# Shaping a nanobody against a cyanobacterial electron transfer protein

The starting design is a nanobody, a single antibody domain, modelled against an electron transfer protein from Synechococcus elongatus.

Target sequence: MDFPRLMDRMLGHVTRTLGEPVIYKRGEATYTLPGVFQSKHAMIDPDTGMGVQSNQPICGIRLSDLPVTPKVGDRLIVRGVNYRIAETQEDGNVGVLLVLQNA

Starting nanobody sequence: QVQLQESGGGLVQAGGSLRLSCVASGRVSSGQMWVWFRQAPGKERKFVAAILGGSTSYAESVKGRFTISRDNAKNTVHLQMNSLKPEDTAVYYCHSRDVSRSDDYWGKGTQVTVSS

The predicted pose of the binder on its target:
Amino acid sequence: MDFPRLMDRMLGHVTRTLGEPVIYKRGEATYTLPGVFQSKHAMIDPDTGMGVQSNQPICGIRLSDLPVTPKVGDRLIVRGVNYRIAETQEDGNVGVLLVLQNA
Amino acid sequence: QVQLQESGGGLVQAGGSLRLSCVASGRVSSGQMWVWFRQAPGKERKFVAAILGGSTSYAESVKGRFTISRDNAKNTVHLQMNSLKPEDTAVYYCHSRDVSRSDDYWGKGTQVTVSS
Repeated sequence: MDFPRLMDRMLGHVTRTLGEPVIYKRGEATYTLPGVFQSKHAMIDPDTGMGVQSNQPICGIRLSDLPVTPKVGDRLIVRGVNYRIAETQEDGNVGVLLVLQNA
Repeated sequence: QVQLQESGGGLVQAGGSLRLSCVASGRVSSGQMWVWFRQAPGKERKFVAAILGGSTSYAESVKGRFTISRDNAKNTVHLQMNSLKPEDTAVYYCHSRDVSRSDDYWGKGTQVTVSS
């Protein structure tokens, strides 16, 4: 199985159908692309098995939709709110999860 | 650790319906995306449908015929397949991923065969 190609096609479809327009900013450069935004999310603590709520918003994007590599400190505008990227979590070189904070 | 198990596959005539289920054996957060893929003989695995929260997404070839749904209380995702066609014949795989983590879970697959 070609997992990177399968995942890239899945993310392309999912970001366009489940996502919303977001604006990526680095300095004066701006790029509009689809992103899957979650303002709050539940996760499972792998040590305890208990659910926890994260207050940091996250946004999943497809790397091929962005002509630059995301970096900590860049900005993402979602629903009119300008977030700073606090962390990037790559997903197999095809996607990246952006962990966001208010400036 | 989460284990996924698909069920509900089988042989059905064209125009018929099947309902697939995918049950998770461990705790799955409400923030995880669930995906159905399928793989026809001799073909690569392809996307069928996804659900994240209350939002759903479908491959164009199944839109209007298939419905994905999630029962969070039972850690179960369903794929209702209506108006089945011979080209829907495939092994159907359940997949789940945490958007905030890189952990991936796959089921073993369930065979769907649609006869003309």

Residues are numbered sequentially along each chain, without an antibody numbering scheme. Every structure and every effect on binding described here comes from computer prediction, not measurement.

The nanobody lies along a helix near the target's N-terminus. Its framework residues Phe37, Phe47 and Trp106 cover a largely nonpolar patch that includes target Phe3, Leu6, Met7 and Met10, while its Glu44 pairs with target Arg5 and Arg9. Among the binding loops, CDR1 reaches target residues Ala42 to Ile44, CDR2 hydrogen bonds to target His13 and Thr17, and Arg97 in CDR3 forms a salt bridge with target Asp91.

Each step alters the working design, the best nanobody so far, and is compared with it.

## 1. Positions 29 and 57

The variant combining Ser29 to Val and Ser57 to Tyr may well bind far less tightly than the working design, by prediction. In CDR1, Ser29 hydrogen bonds to the backbone of target Ala42; in CDR2, Ser57 bonds to target His13 and Thr17. Valine lacks a hydroxyl, and tyrosine holds its own much farther out, so either could disrupt these bonds. The variant has no reliable pose, and both serines stay.

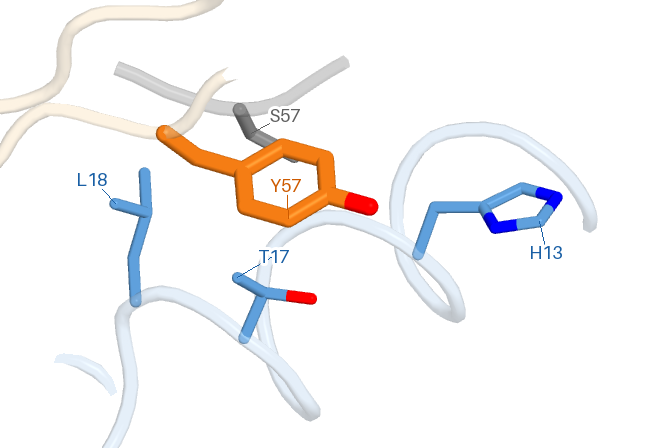
Ser57 to Tyr beside target His13, Thr17 and Leu18, with the old side chain gray, the new one orange and target residues blue. These views use one predicted model apiece and draw its polar contacts as dashes; a bond that most other predictions lack is treated as absent in the text.

## 2. Position 54

Here Gly54 to Arg keeps predicted binding about steady. Neither residue makes lasting contact with the target from this CDR2 position, so the added charge apparently finds no partner. Glycine stays.

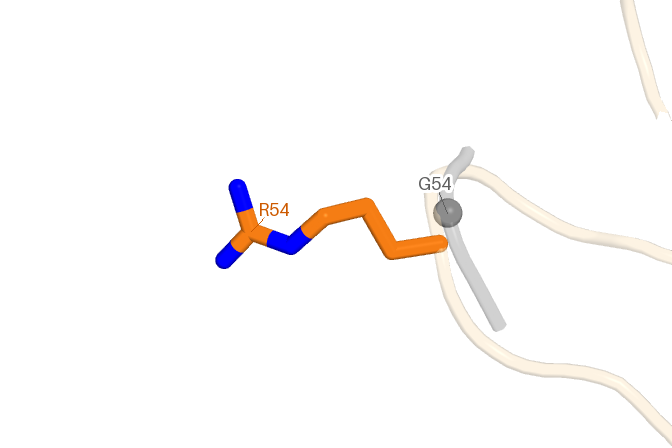
Gly54 to Arg, with no target residue near enough to draw.

## 3. Positions 52, 59 and 101

After Leu52 to Ile, Ala59 to Gly and Arg101 to Lys, predicted binding is tentatively unchanged. In CDR2, Ile52 rests against target Val36 and Gln38, which leucine only grazes, while Gly59 gives up a faint contact with target His13. Lys101 in CDR3 remains peripheral. Elsewhere, new backbone hydrogen bonds appear, but the binder's Glu44 loses its salt bridge to target Arg9. Gains and losses may cancel, and none of the replacements is kept.

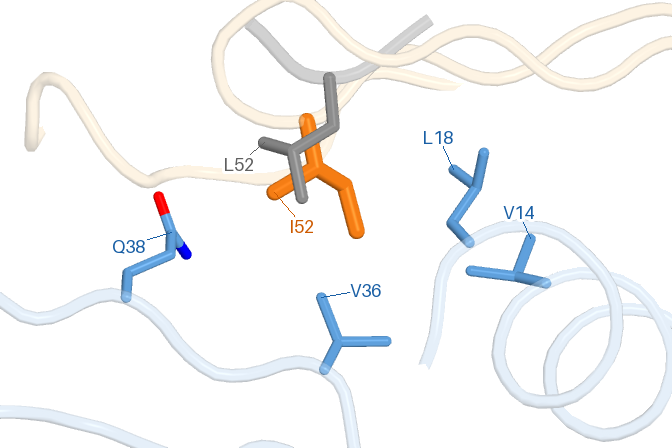
Leu52 to Ile with target Val14, Leu18, Val36 and Gln38.

## 4. Position 95

Judged against the working design, His95 to Lys greatly diminishes predicted binding, leaving no dependable pose. His95, at the base of CDR3, only brushes target Met7, which says little about the loss. A charged amine may be poorly suited to these nonpolar surroundings. Histidine stays.

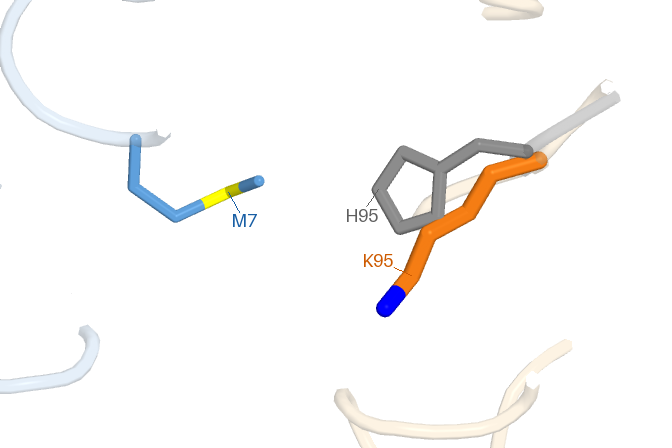
His95 to Lys near target Met7, with the variant laid onto the earlier pose.

## 5. Position 97

Taken alone, Arg97 to Asn may well weaken binding severely, as the prediction no longer settles on a pose. Short, neutral asparagine cannot reproduce the salt bridge to target Asp91, and the loss of reach or charge plausibly matters. Arginine stays.

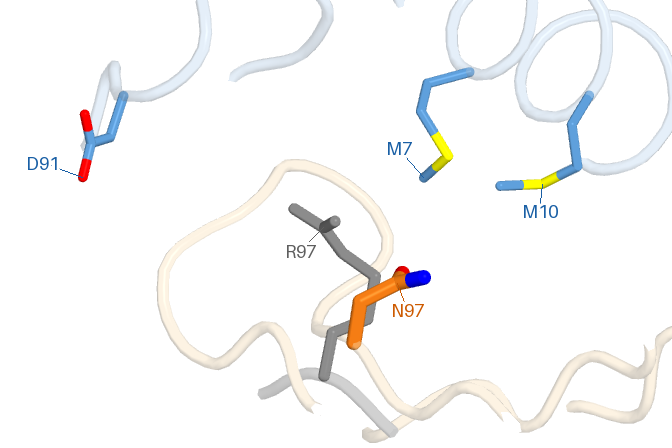
Arg97 to Asn with target Met7, Met10 and Asp91.

## 6. Position 99

Here Val99 to Phe raises predicted binding. Valine, in CDR3, merely skims target Ile58 and Leu97. Phenylalanine nestles between the target's helix, at Leu11 and Thr15, and its strands, at Val36, Gly60, Ile61 and Val96, and also makes a backbone hydrogen bond with Val96. The ring appears to fill a mostly hydrophobic pocket that valine leaves empty. Binder Val35, His95 and Arg97 gain packing against the helix too. Phe99 enters the working design.

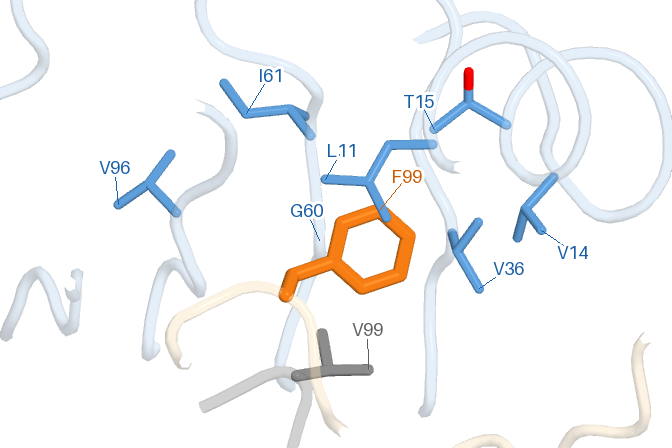
Val99 to Phe among target Leu11, Thr15, Val36, Gly60, Ile61 and Val96, with the old binder laid onto the new pose.

## 7. Position 55

Predicted binding after Ser55 to Pro is tentatively the same. Both residues only graze target Leu18, so this edge of CDR2 seems to tolerate a stiffer backbone without benefiting. Binder Ser29 loses its packing against target Met43. Serine stays.

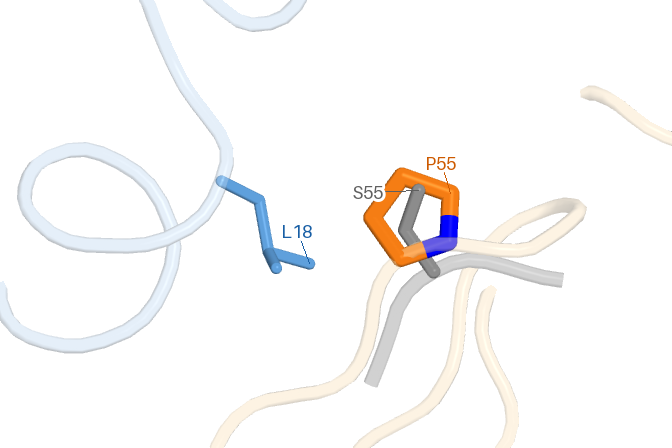
Ser55 to Pro beside target Leu18.

## 8. Position 99

Compared with the working design, Phe99 to Gly sharply diminishes predicted binding. The pocket contacts and the backbone bond to target Val96 disappear, leaving glancing contact with target Gln89 and Leu97. Binder Asp104 also comes close to the like charge of target Asp91. The result supports the ring's role as an anchor, and Phe99 stays.

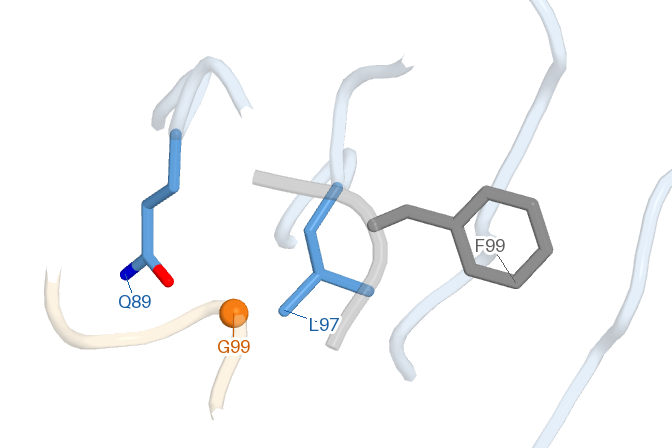
Phe99 to Gly near target Gln89 and Leu97, with the old binder laid onto the new pose.

## 9. Positions 57 and 102

With Ser57 to Asp and Ser102 to Arg, the modelled nanobody may well bind more tightly. Asp57 retains the hydrogen bonds to target His13 and Thr17 and now packs against both. In CDR3, where Ser102 has no lasting contact, arginine reaches target Glu87 to form a salt bridge and lies against Gln89. Either could account for the gain, and both are carried forward.

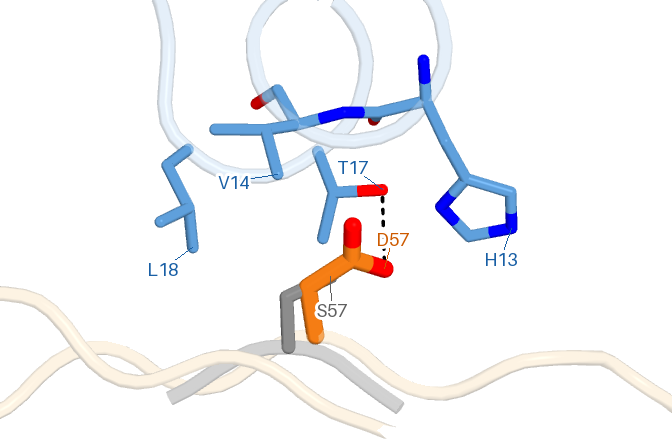
Ser57 to Asp with target His13, Val14, Thr17 and Leu18.

## 10. Positions 97, 98 and 99

Here Arg97 to Leu, Asp98 to Pro and Phe99 to Tyr together lower predicted binding drastically, and no trustworthy pose remains. Arg97 by now packs against target Met7 and Met10, and leucine shortens that side chain and removes its charge. Proline constrains the backbone where Asp98 brushes target Leu97, and tyrosine adds a hydroxyl to the pocket ring. Their effects cannot be separated, and all are discarded.

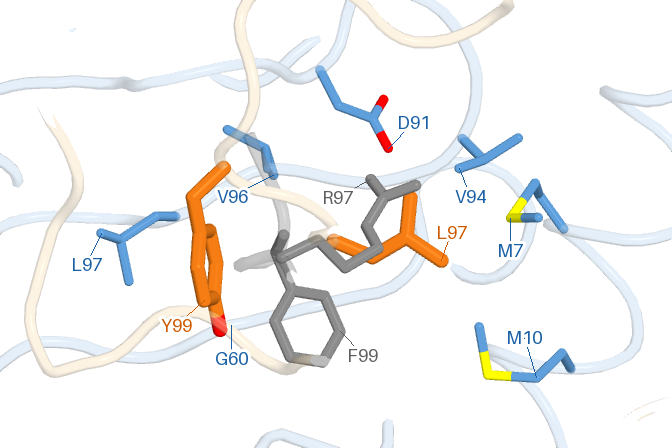
Phe99 to Tyr and Arg97 to Leu with target Met7, Met10, Gly60, Asp91, Val96 and Leu97.

## 11. Positions 50 and 57

After Ala50 to Thr and Asp57 to Asn, predicted binding appears greatly reduced. Threonine, like alanine, makes only light contact with target Val14. Asn57 still rests on target Thr17 but no longer hydrogen bonds to it or to His13. Exchanging a carboxylate for an amide may upset those bonds, although Thr50 could also contribute. Neither is kept.

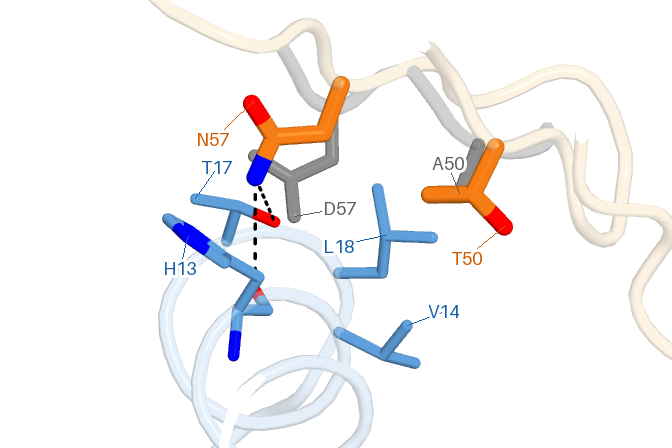
Asp57 to Asn and Ala50 to Thr with target His13, Val14, Thr17 and Leu18.

## 12. Position 31

Judged against the working design, Gly31 to Thr improves predicted binding. Glycine leaves this part of CDR1 just skirting target Gln38, His41 and Ala42. Threonine packs against target His41 and Ile58, so its small branched side chain probably fills a gap above the strands. Thr31 is carried forward.

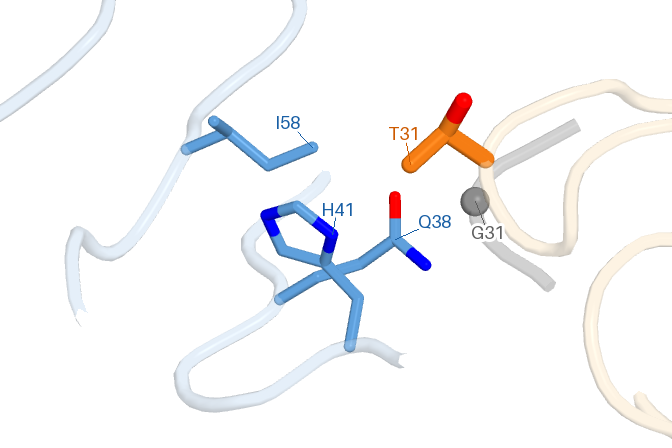
Gly31 to Thr with target Gln38, His41 and Ile58.

## 13. Position 50

On its own, Ala50 to Gly may well make predicted binding far weaker, with no convincing pose left. Alanine's slight contact with target Val14 does not explain so large an effect. Its methyl group may help hold the base of CDR2 in shape. Alanine stays.

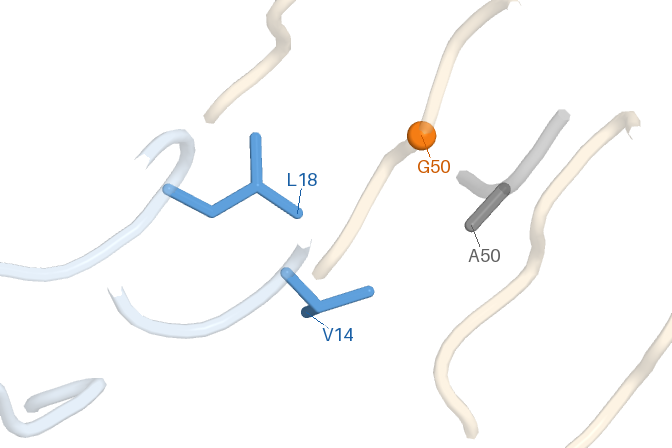
Ala50 to Gly near target Val14 and Leu18.

## 14. Positions 55, 58 and 103

Here Ser55 to Gly, Tyr58 to Phe and Asp103 to Asn together raise predicted binding. Gly55 grazes target Leu18 as serine does, Phe58 loses a backbone hydrogen bond to target His13, and CDR3 position 103 has no steady contact before or after. Binder Arg102 gains packing against target Gln89, but the contacts offer no clear explanation. All three join the working design.

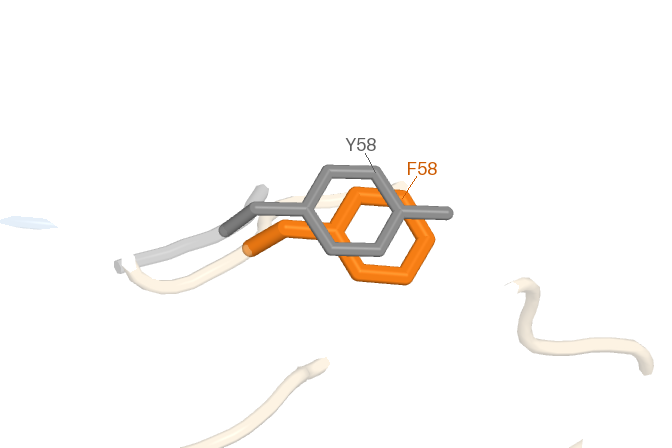
Tyr58 to Phe, with no target residue near enough to draw.

## 15. Positions 57 and 99

Predicted binding after Asp57 to Met and Phe99 to Tyr is, tentatively, much reduced. Methionine lies against the helix but loses aspartate's hydrogen bonds to target His13, Thr17 and the Val14 backbone. Tyr99 keeps most of the pocket contacts and hydrogen bonds to target Thr15, though burying its hydroxyl may carry a cost. Binder Arg101 also loses a salt bridge to target Asp2. Either replacement could be responsible, and neither is kept.

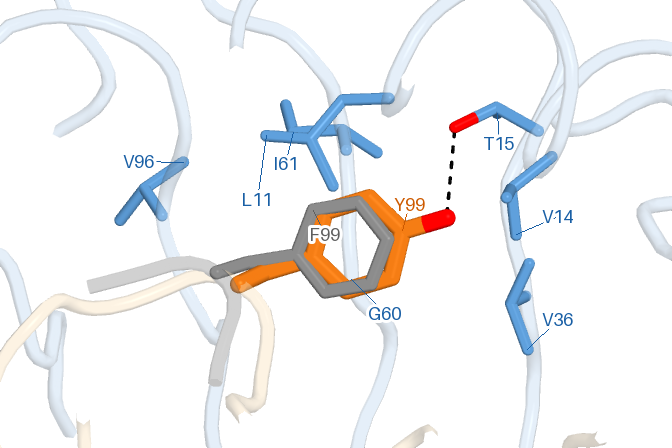
Phe99 to Tyr among target Leu11, Thr15, Val36, Gly60, Ile61 and Val96.

## 16. Positions 29 and 57

Relative to the working design, Ser29 to Arg with Asp57 to Tyr strongly diminishes predicted binding. Position 29 trades a faint contact with target Met43 for one with Ala42. Tyr57 bonds to target His13 but not to Thr17 or the Val14 backbone. Binder Phe37 and Phe47 lose packing against target Met10 and His13, respectively, suggesting that the added bulk shifts the nanobody on the helix. Both replacements are dropped.

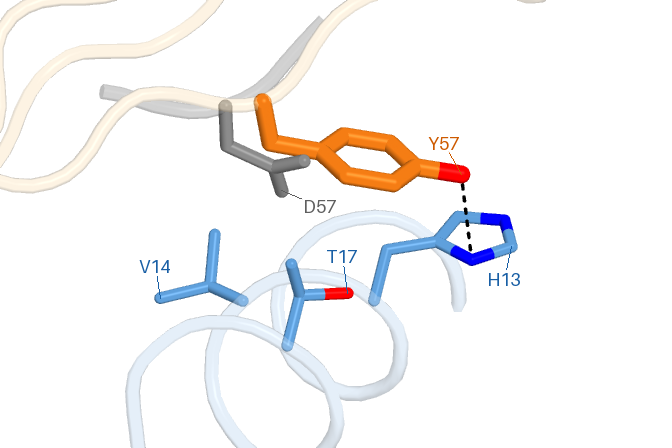
Asp57 to Tyr with target His13, Val14 and Thr17.

## 17. Position 100

Taken alone, the Ser100 to Tyr variant may well bind much less tightly, according to the prediction. Ser100 rests on target Gln89 and makes a backbone hydrogen bond with target Asp91. Tyrosine adds contact with target Leu97 but loses that bond, and neighboring Phe99 loses its own to target Val96. The large ring probably pushes CDR3 away from the target's backbone. Serine stays.

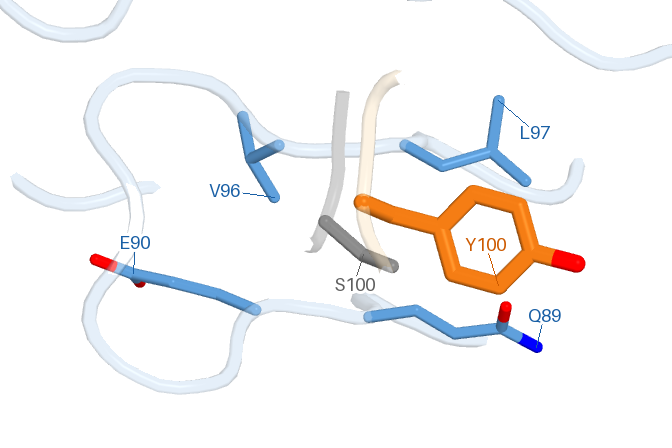
Ser100 to Tyr with target Gln89, Glu90, Val96 and Leu97.

## 18. Position 101

Here Arg101 to Lys leaves predicted binding about level. Arginine forms a salt bridge with target Asp2, whereas lysine lies against target Asp91. With acidic residues nearby, either positive side chain seems acceptable. Arginine stays.

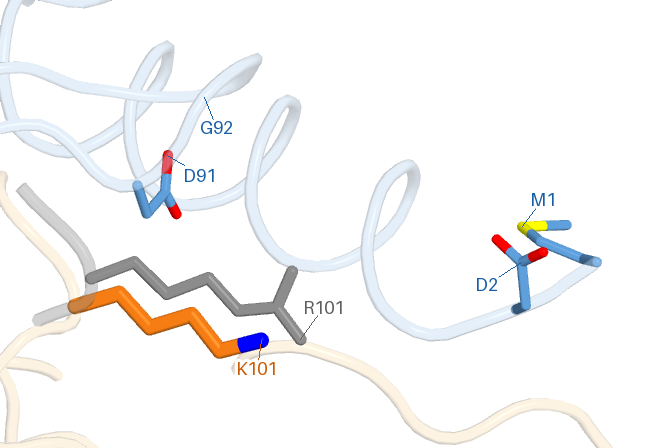
Arg101 to Lys with target Met1, Asp2, Asp91 and Gly92.

## What this target wants from a binder

The best design is the one reached in step 14. It carries Thr31, Gly55, Asp57, Phe58, Phe99, Arg102 and Asn103, has a confidently modelled interface, and is predicted to bind far better than the starting nanobody.

Final nanobody sequence: QVQLQESGGGLVQAGGSLRLSCVASGRVSSTQMWVWFRQAPGKERKFVAAILGGGTDFAESVKGRFTISRDNAKNTVHLQMNSLKPEDTAVYYCHSRDFSRRNDYWGKGTQVTVSS

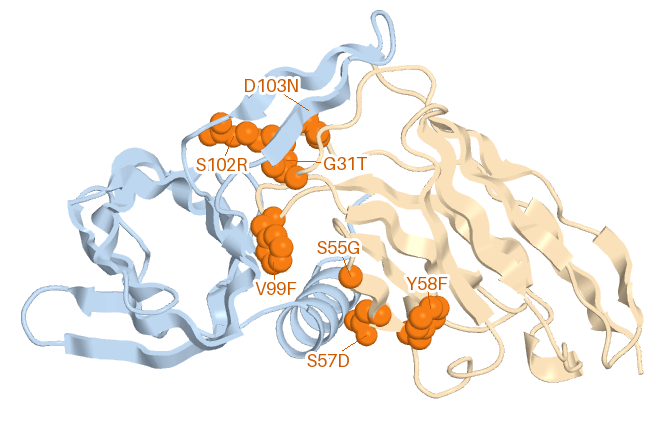
The final complex, with the target pale blue, the binder pale orange and side chains that differ from the start shown as orange spheres.

The predictions favor a hydrophobic anchor in the pocket between the target's helix and strands, supplied by Phe99. A small neighbor, Ser100, appears to let CDR3 make backbone hydrogen bonds with target Val96 and Asp91. Thr31 adds compact packing against target His41 and Ile58, while binder Met33, Phe37, Phe47 and Trp106 cover the nonpolar surface around target Met7 and Met10.

At position 57, the favored designs have a short polar side chain, aspartate or serine, that bonds to both target His13 and Thr17. Positive residues at 101 and 102 seem to suit the acidic rim, although the Arg102 salt bridge does not persist in the final model.

The predictions argue against emptying the pocket, placing a bulky ring at 100, or making the replacements Ala50 to Gly, His95 to Lys and Arg97 to Asn, even where the original residue has little direct contact. Tyrosine at 99 and asparagine, methionine or tyrosine at 57 also warrant caution, though each fares poorly only in the company of other replacements, having never been tried alone.